# Side-chain swaps in a minibinder against ribosomal protein bL9

The target was large ribosomal subunit protein bL9 from the Parcubacteria group.

Target sequence: MKVILMQNVEDVGKKYEVKEVKDGYARNFLIVKKLAKPATKQALKWLDSQKENIEKEVEEELKKFQELASNLDDLEVQITLKVGDEGQLFESVNAQKIVEKLKEMGFDVKKSQIDLQEAIKQTGEFKVKINLEHNLEAEINLSILPEDGGIKEEI

Starting binder: MFRRIQRIIYRLLFRYIRVESRYPDEIRRFIRRLMKNPEVIRLLDKIRRARRGRGRRRRRRRRLERQLEVFIEVQVFRFARELRRSDRDDE

A model of the two together, with the target as the first chain:
């Protein structure tokens, strides 16, 4: 008899596959244990709807990360930090600082996605890789500048 | 690079439509529109500029090729779904 697998079953198949199996195996094991159900016309229609919903979810996720990668790649990002009288930074730029700056620019990126082995301790220009889902990547152009125009005059 | 993009498109179409010869005009029109898509053009230009090299240029090329592949996958998902809905209405 034909059955729809409701989960992965070793040596039989994967979730949502339609498989031909022996009637006794289906009735007395797969169906009883809710590992599968009979492939009736109604069950097959339901399965088509489930597969379509899954495909739409996968498509929307792929689109989301493709658009994020496209918008992040070659993005110019500026971080302004205070420097001491001898040009030293008062703080380093770590992954968290980059995440915060990207969020200000409208990009939701997690700290773990920033490929930065050591915090940046000097001004200059740096390329920083961002790892995304689906083996997508982007590379931003990070400029770390001394703070002169970032402080508003107070009167 | 066109031959690689065509192979990706046909592999995905075969997977989702099952019989490519059933819709020759629709597929031809889809490929023409896809090759004129601004994002495809932008990514192909960047990939072409990074075509040669090792190290950083090779990594950049791979990064851009993956972005293009995923963009194409999204477009093929939509196209294949439209064809399946049309096919269902003929039953």
């Amino acid at each position: 008899m034909k059955v729809i697998l409701m989960q992965n079953v070793e040596d039989v198949g994967k979730k949502y596959e339609v498989k031909e199996v022996k009637d006794g195996y289906a009735r007395n094991f797969l169906i009883v244990k809710k590992l599968a159900k009979p492939a009736t016309k109604q069950a097959l229609k339901w399965l088509d709807s489930q597969k379509e919903n899954i495909e739409k979810e996968v498509e929307e996720e792929l689109k989301k990360f493709q658009e994020l990668a496209s918008n992040l790649d070659d993005l110019e990002v500026q971080i302004t930090l205070k420097v001491g009288d001898e040009g030293q930074l008062f703080e380093s730029v770590n992954a968290q600082k980059i995440v915060e700056k990207l969020k200000e620019m409208g990009f939701d990126v997690k700290k773990s996605q920033i490929d930065l082995q050591e915090a940046i301790k000097q001004t200059g220009e740096f390329k920083v890789k961002i790892n995304l889902e689906h083996n997508l990547e982007a590379e931003i152009n990070l400029s770390i500048l001394p703070e002169d125009g970032g402080i508003k005059e107070e009167i | 690079m066109f031959r690689r993009i065509q192979r990706i498109i046909y592999r995905l179409l075969f997977r989702y439509i099952r019989v490519e010869s059933r819709y020759p005009d629709e597929i031809r029109r889809f490929i023409r529109r896809l090759m004129k898509n601004p994002e495809v053009i932008r990514l192909l230009d960047k990939i072409r500029r990074a075509r040669r090299g090792r190290g950083r240029r090779r990594r950049r090329r791979r990064r851009l090729e993956r972005q293009l592949e995923v963009f194409i996958e999204v477009q093929v998902f939509r196209f294949a779904r439209e064809l399946r809905r049309s096919d269902r209405d003929d039953e």

All structures and outcomes described here were computed, and none was measured.

## Step 1: p.Arg60Lys

Predicted binding was essentially unchanged by p.Arg60Lys, and the starting design remained the baseline, the best design so far. Arg60, on the binder's fourth helix, had formed a salt bridge with Asp74 in a target loop. The shorter lysine kept the charge but only grazed Asp74, suggesting that this bridge mattered little in the starting design.

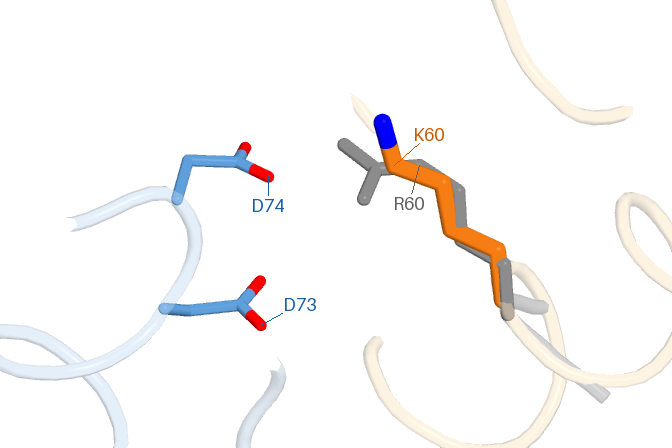
The p.Arg60Lys swap near target Asp73 and Asp74, with the old side chain gray, the new one orange and target residues blue. Only one of the repeated predictions is pictured each time, with dashes for its possible hydrogen bonds; the description keeps to bonds found in a majority of the models.

## Step 2: p.Arg56Asn

The swap p.Arg56Asn left the binder about as likely to bind, by the model, and was not kept. Arg56, earlier in the same helix, had only brushed target Lys127, while asparagine made no lasting contact. The position appeared to be peripheral.

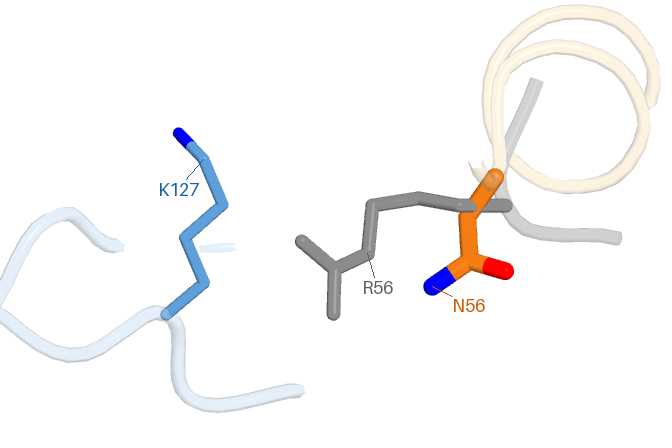
The p.Arg56Asn swap near target Lys127.

## Step 3: p.Arg63Asn

With p.Arg63Asn, predicted binding was weaker, so the baseline stood. Binder Arg63 had paired with target Asp73 and lain along the strand residues Glu137, Ala138 and Glu139. Asparagine touched only Glu137, hydrogen-bonding to its backbone. A short, neutral side chain probably served this acidic patch less well than a long, positive one.

Elsewhere, binder Arg66 lost its packing on target Leu136, binder Arg85 lost its bridge to target Glu52, and binder Arg59 came near the like-charged target Lys129.

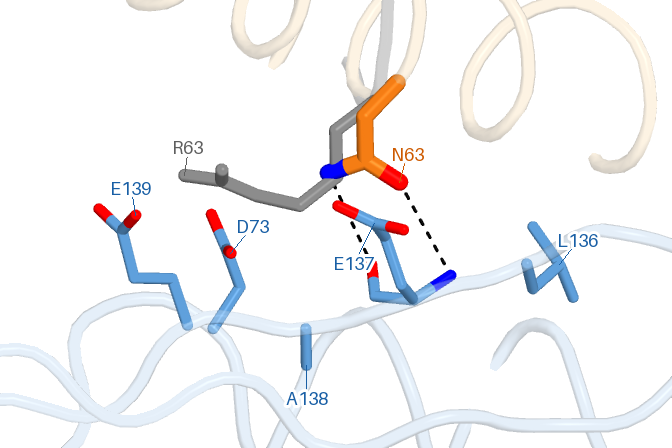
The p.Arg63Asn swap beside target Asp73 and the stretch from Leu136 to Glu139.

## Step 4: p.Leu64Ile/p.Val70Met

The pair p.Leu64Ile/p.Val70Met gave a large predicted loss and was discarded. Either residue at binder position 64 scarcely reached target Asp73. Binder Val70 had nestled against target Leu62, Gln66 and Leu136, and methionine retained these partners while adding His134. However, binder Gln67 lost its packing on target Leu136, and binder Phe77 on target Leu62. The longer methionine may have crowded the interface, although neither swap was tested alone.

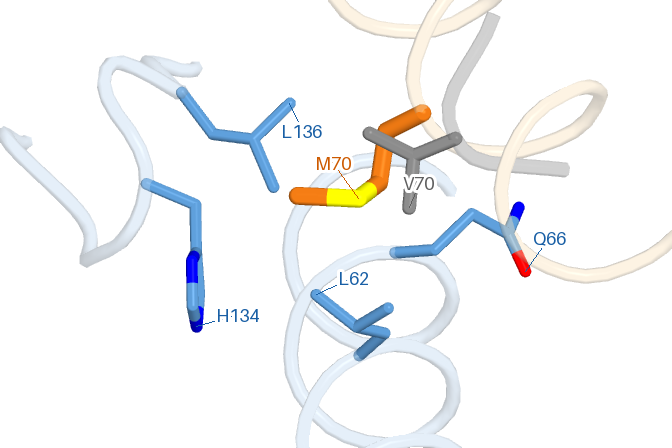
The p.Val70Met swap among target Leu62, Gln66, His134 and Leu136.

## Step 5: p.Arg78Tyr

The p.Arg78Tyr variant was expected to be a weaker binder and was set aside. Binder Arg78 had packed and formed a salt bridge with Glu59 on the target helix, despite lying near the positive Lys63. Tyrosine preserved only the packing, and the bridge from binder Arg85 to target Glu52 also disappeared. Attraction to Glu59 apparently outweighed any repulsion from Lys63.

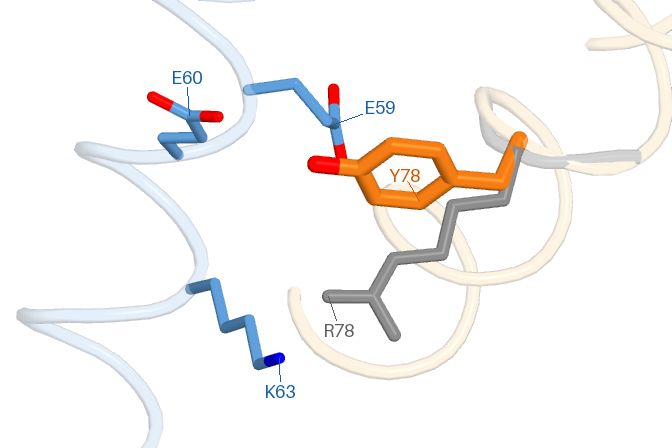
The p.Arg78Tyr swap opposite target Glu59, Glu60 and Lys63.

## Step 6: p.Arg63Tyr/p.Gln67Lys

After p.Arg63Tyr/p.Gln67Lys, the design was far less likely to bind, by the model, and the baseline stayed. Binder Gln67 had rested on target Ala69 and Leu136 and hydrogen-bonded to the backbone of Glu137. The swaps removed both its amide and the charge that binder Arg63 offered target Asp73. No reliable complex was predicted, so the new contacts and each swap's share of the loss remained unknown.

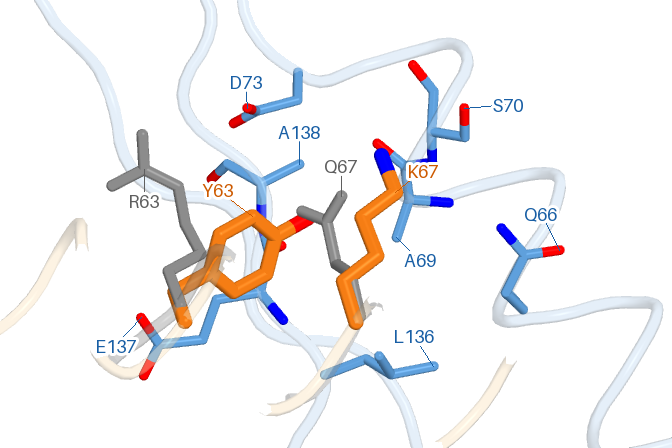
The p.Arg63Tyr/p.Gln67Lys variant laid onto the baseline pose, near target Gln66, Ala69, Ser70, Asp73 and Leu136 to Ala138.

## Step 7: p.Arg81Leu

Predicted binding was much weaker with p.Arg81Leu, which was dropped. Arg81, toward the end of the binder's fourth helix, had leaned on target Lys56 and formed a salt bridge with Glu59. Leucine could not form that bridge, but the variant's placement was too uncertain to establish a cause.

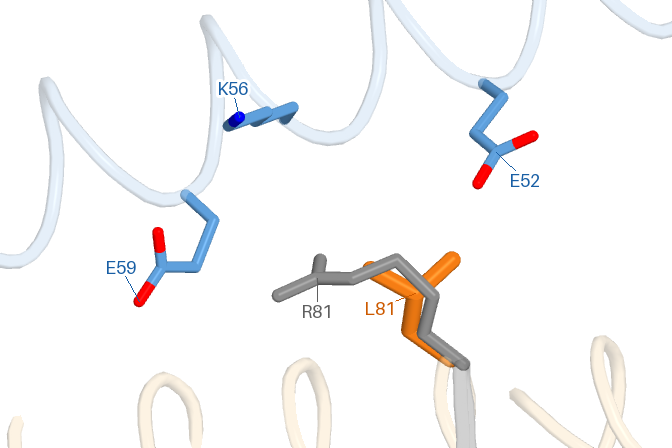
The p.Arg81Leu swap near target Glu52, Lys56 and Glu59.

## Step 8: p.Arg81Ile

The swap p.Arg81Ile produced a predicted gain and became the new baseline. Isoleucine gave up the bridge to target Glu59 and packed against Glu52, Glu55 and Lys56, whose side chains offer nonpolar carbons beneath their charged tips. Charge was therefore dispensable here, and its loss alone could not explain step 7. Isoleucine branches closer to the backbone than leucine and may have fitted this surface better.

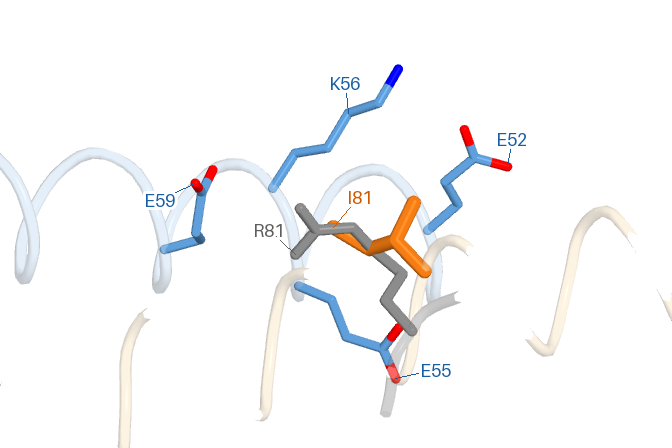
The p.Arg81Ile swap opposite target Glu52, Glu55, Lys56 and Glu59.

## Step 9: p.Gln67Ile

Adding p.Gln67Ile caused a large predicted loss, leaving the Ile81 baseline in place. Isoleucine still packed on target Ala69 and Leu136 and also reached Ser70, while binder Glu73 came to rest on target Leu62. Glutamine's hydrogen bond to the backbone of target Glu137 was gone, however. Extra packing apparently could not replace a polar partner for that strand.

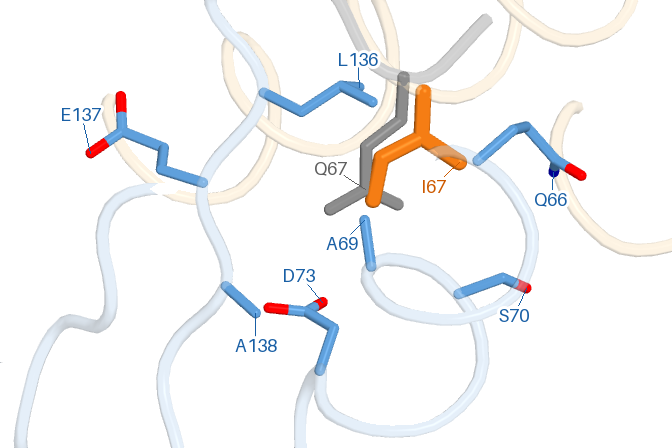
The p.Gln67Ile swap near target Gln66, Ala69, Ser70, Asp73 and Leu136 to Ala138.

## Step 10: p.Phe77Ile

The design carrying p.Phe77Ile was expected to be a much weaker binder and was not retained. The ring of binder Phe77 had covered Glu55, Val58, Glu59 and Leu62 on the target helix. The smaller isoleucine may have left this patch underfilled in this background, but no dependable pose was available to show it.

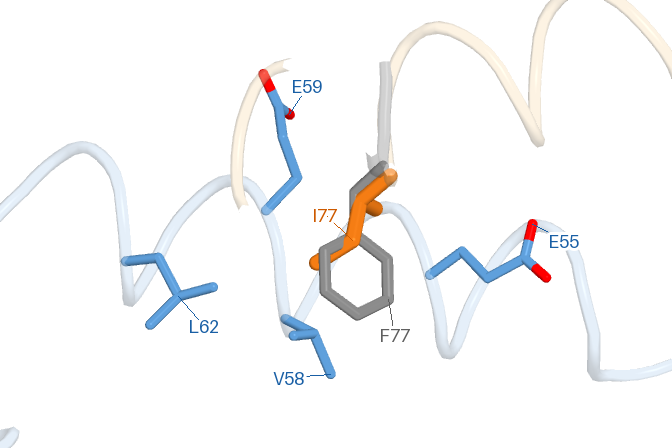
The p.Phe77Ile variant laid onto the baseline pose, beside target Glu55, Val58, Glu59 and Leu62.

## Step 11: p.Arg60Lys

Repeated on the Ile81 baseline, p.Arg60Lys made predicted binding far weaker and was not kept. Lysine formed a salt bridge with target Asp74, just as arginine had, so the contacts did not explain the loss. The contrast with step 1 suggested that a swap's effect could depend on the surrounding sequence.

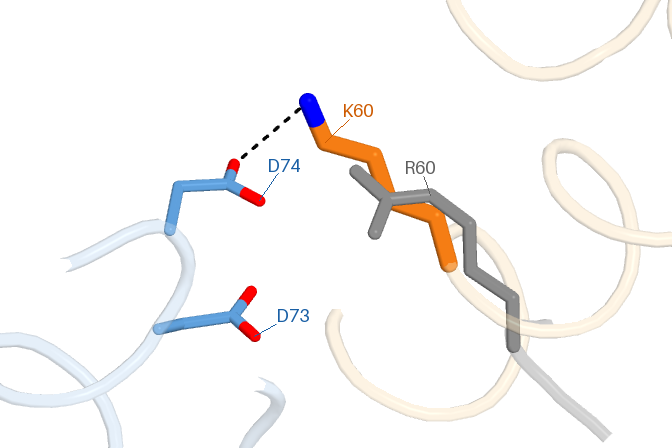
The p.Arg60Lys swap beside target Asp73 and Asp74.

## Step 12: p.Glu39Gln/p.Arg63Tyr

A large predicted loss followed p.Glu39Gln/p.Arg63Tyr, and the baseline held. Glu39, on the binder's third helix, had hydrogen-bonded to target Ser70, while binder Arg63 bridged both Asp73 and Glu139 in this baseline. The variant could not be placed with confidence. Losing Arg63 was a plausible cause, consistent with steps 3 and 6, but tyrosine was never tried there alone.

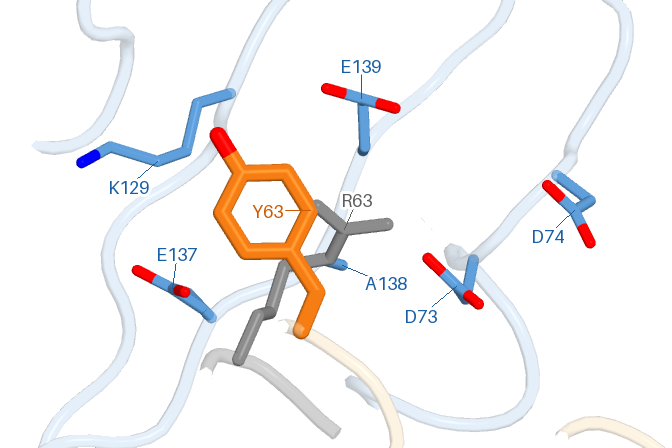
The p.Arg63Tyr swap near target Asp73, Asp74, Lys129 and Glu137 to Glu139.

## Step 13: p.Val70Ala/p.Arg84Glu

The combination p.Val70Ala/p.Arg84Glu was much less likely to bind, by the model, and was abandoned. Alanine offered less bulk to target Leu62, Gln66 and Leu136. Binder Arg84 had packed on target Lys51 and Glu55, bridging to the latter, so reversing its charge could have relieved one repulsion while creating another. No trustworthy pose emerged, and either swap could have been responsible.

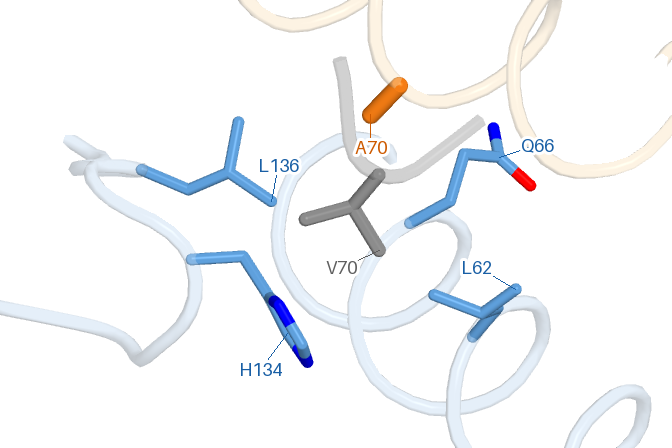
The p.Val70Ala swap among target Leu62, Gln66, His134 and Leu136.

## Step 14: p.Phe71Tyr

Predicted binding became much weaker with p.Phe71Tyr, and the baseline was unchanged. Both rings at binder position 71 packed on target Gln66, and binder Glu73 gained contact with target Leu62. Nothing in these contacts explained why an added hydroxyl was so costly.

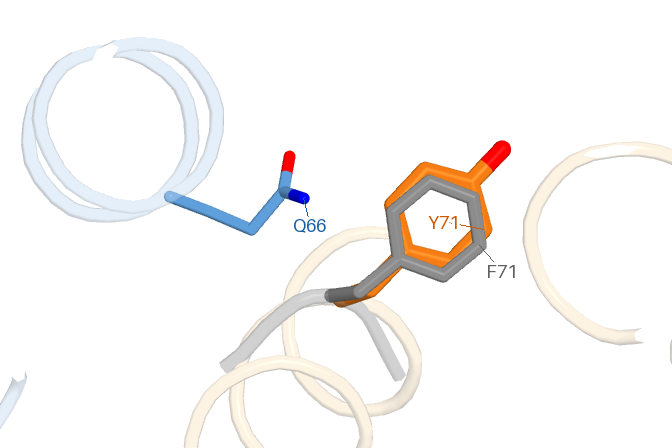
The p.Phe71Tyr swap against target Gln66.

## Step 15: p.Phe71Tyr/p.Phe77Ile

Together, p.Phe71Tyr/p.Phe77Ile made predicted binding stronger and gave the new baseline. Binder Tyr71 stayed on target Gln66, while binder Ile77 packed on target Glu55 and Glu59 but no longer reached Val58 or Leu62. Binder Glu73 touched target Leu62, although it had also done so in steps 9 and 14, both predicted losses. Each swap alone had given a large predicted loss, so the gain belonged to the pair, for reasons the contacts left unclear.

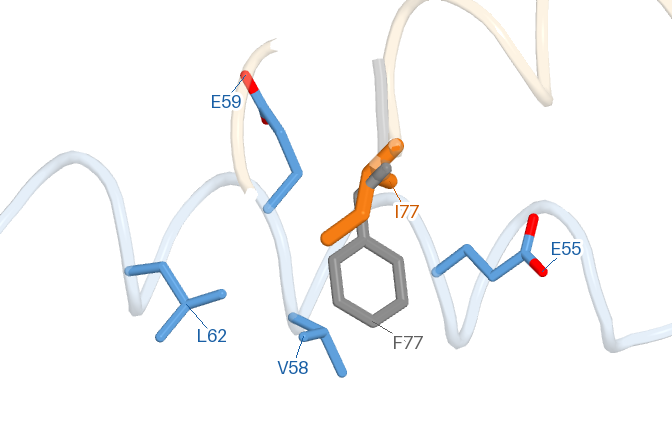
The p.Phe77Ile swap beside target Glu55, Val58, Glu59 and Leu62.

## The final design

The best design carried p.Phe71Tyr/p.Phe77Ile/p.Arg81Ile. It had a confidently modelled interface and was expected to be a far stronger binder than the starting design.

Final binder: MFRRIQRIIYRLLFRYIRVESRYPDEIRRFIRRLMKNPEVIRLLDKIRRARRGRGRRRRRRRRLERQLEVYIEVQVIRFAIELRRSDRDDE

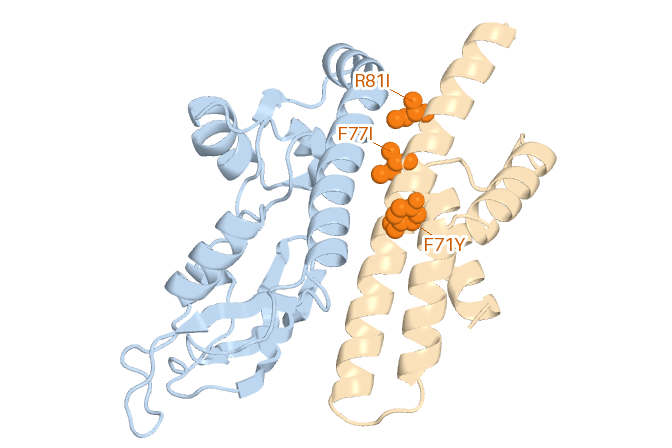
The final complex, with the target pale blue, the binder pale orange and side chains that differ from the start shown as orange spheres.

## What the target wanted

The predictions favored a binder helix with nonpolar packing in the middle and positive charges toward both ends. Binder Arg60 and Arg63 met the target's acidic Asp73, Asp74 and Glu139, while binder Arg78, Arg84, Arg85 and Arg88 paired with target Glu59, Glu55 and Glu52. Between these groups, binder Gln67 supplied a hydrogen bond to the target strand, and binder Val70 and Val74 packed around target Leu62. Binder position 81 did best with isoleucine, and Tyr71 and Ile77 were favored only together.

The predictions argued against removing the charge at binder position 63 or 78, losing the amide at 67, placing leucine at 81, or using lysine at 60 once Ile81 was present. Resizing Val70 also looked risky, although it was tested only alongside other swaps.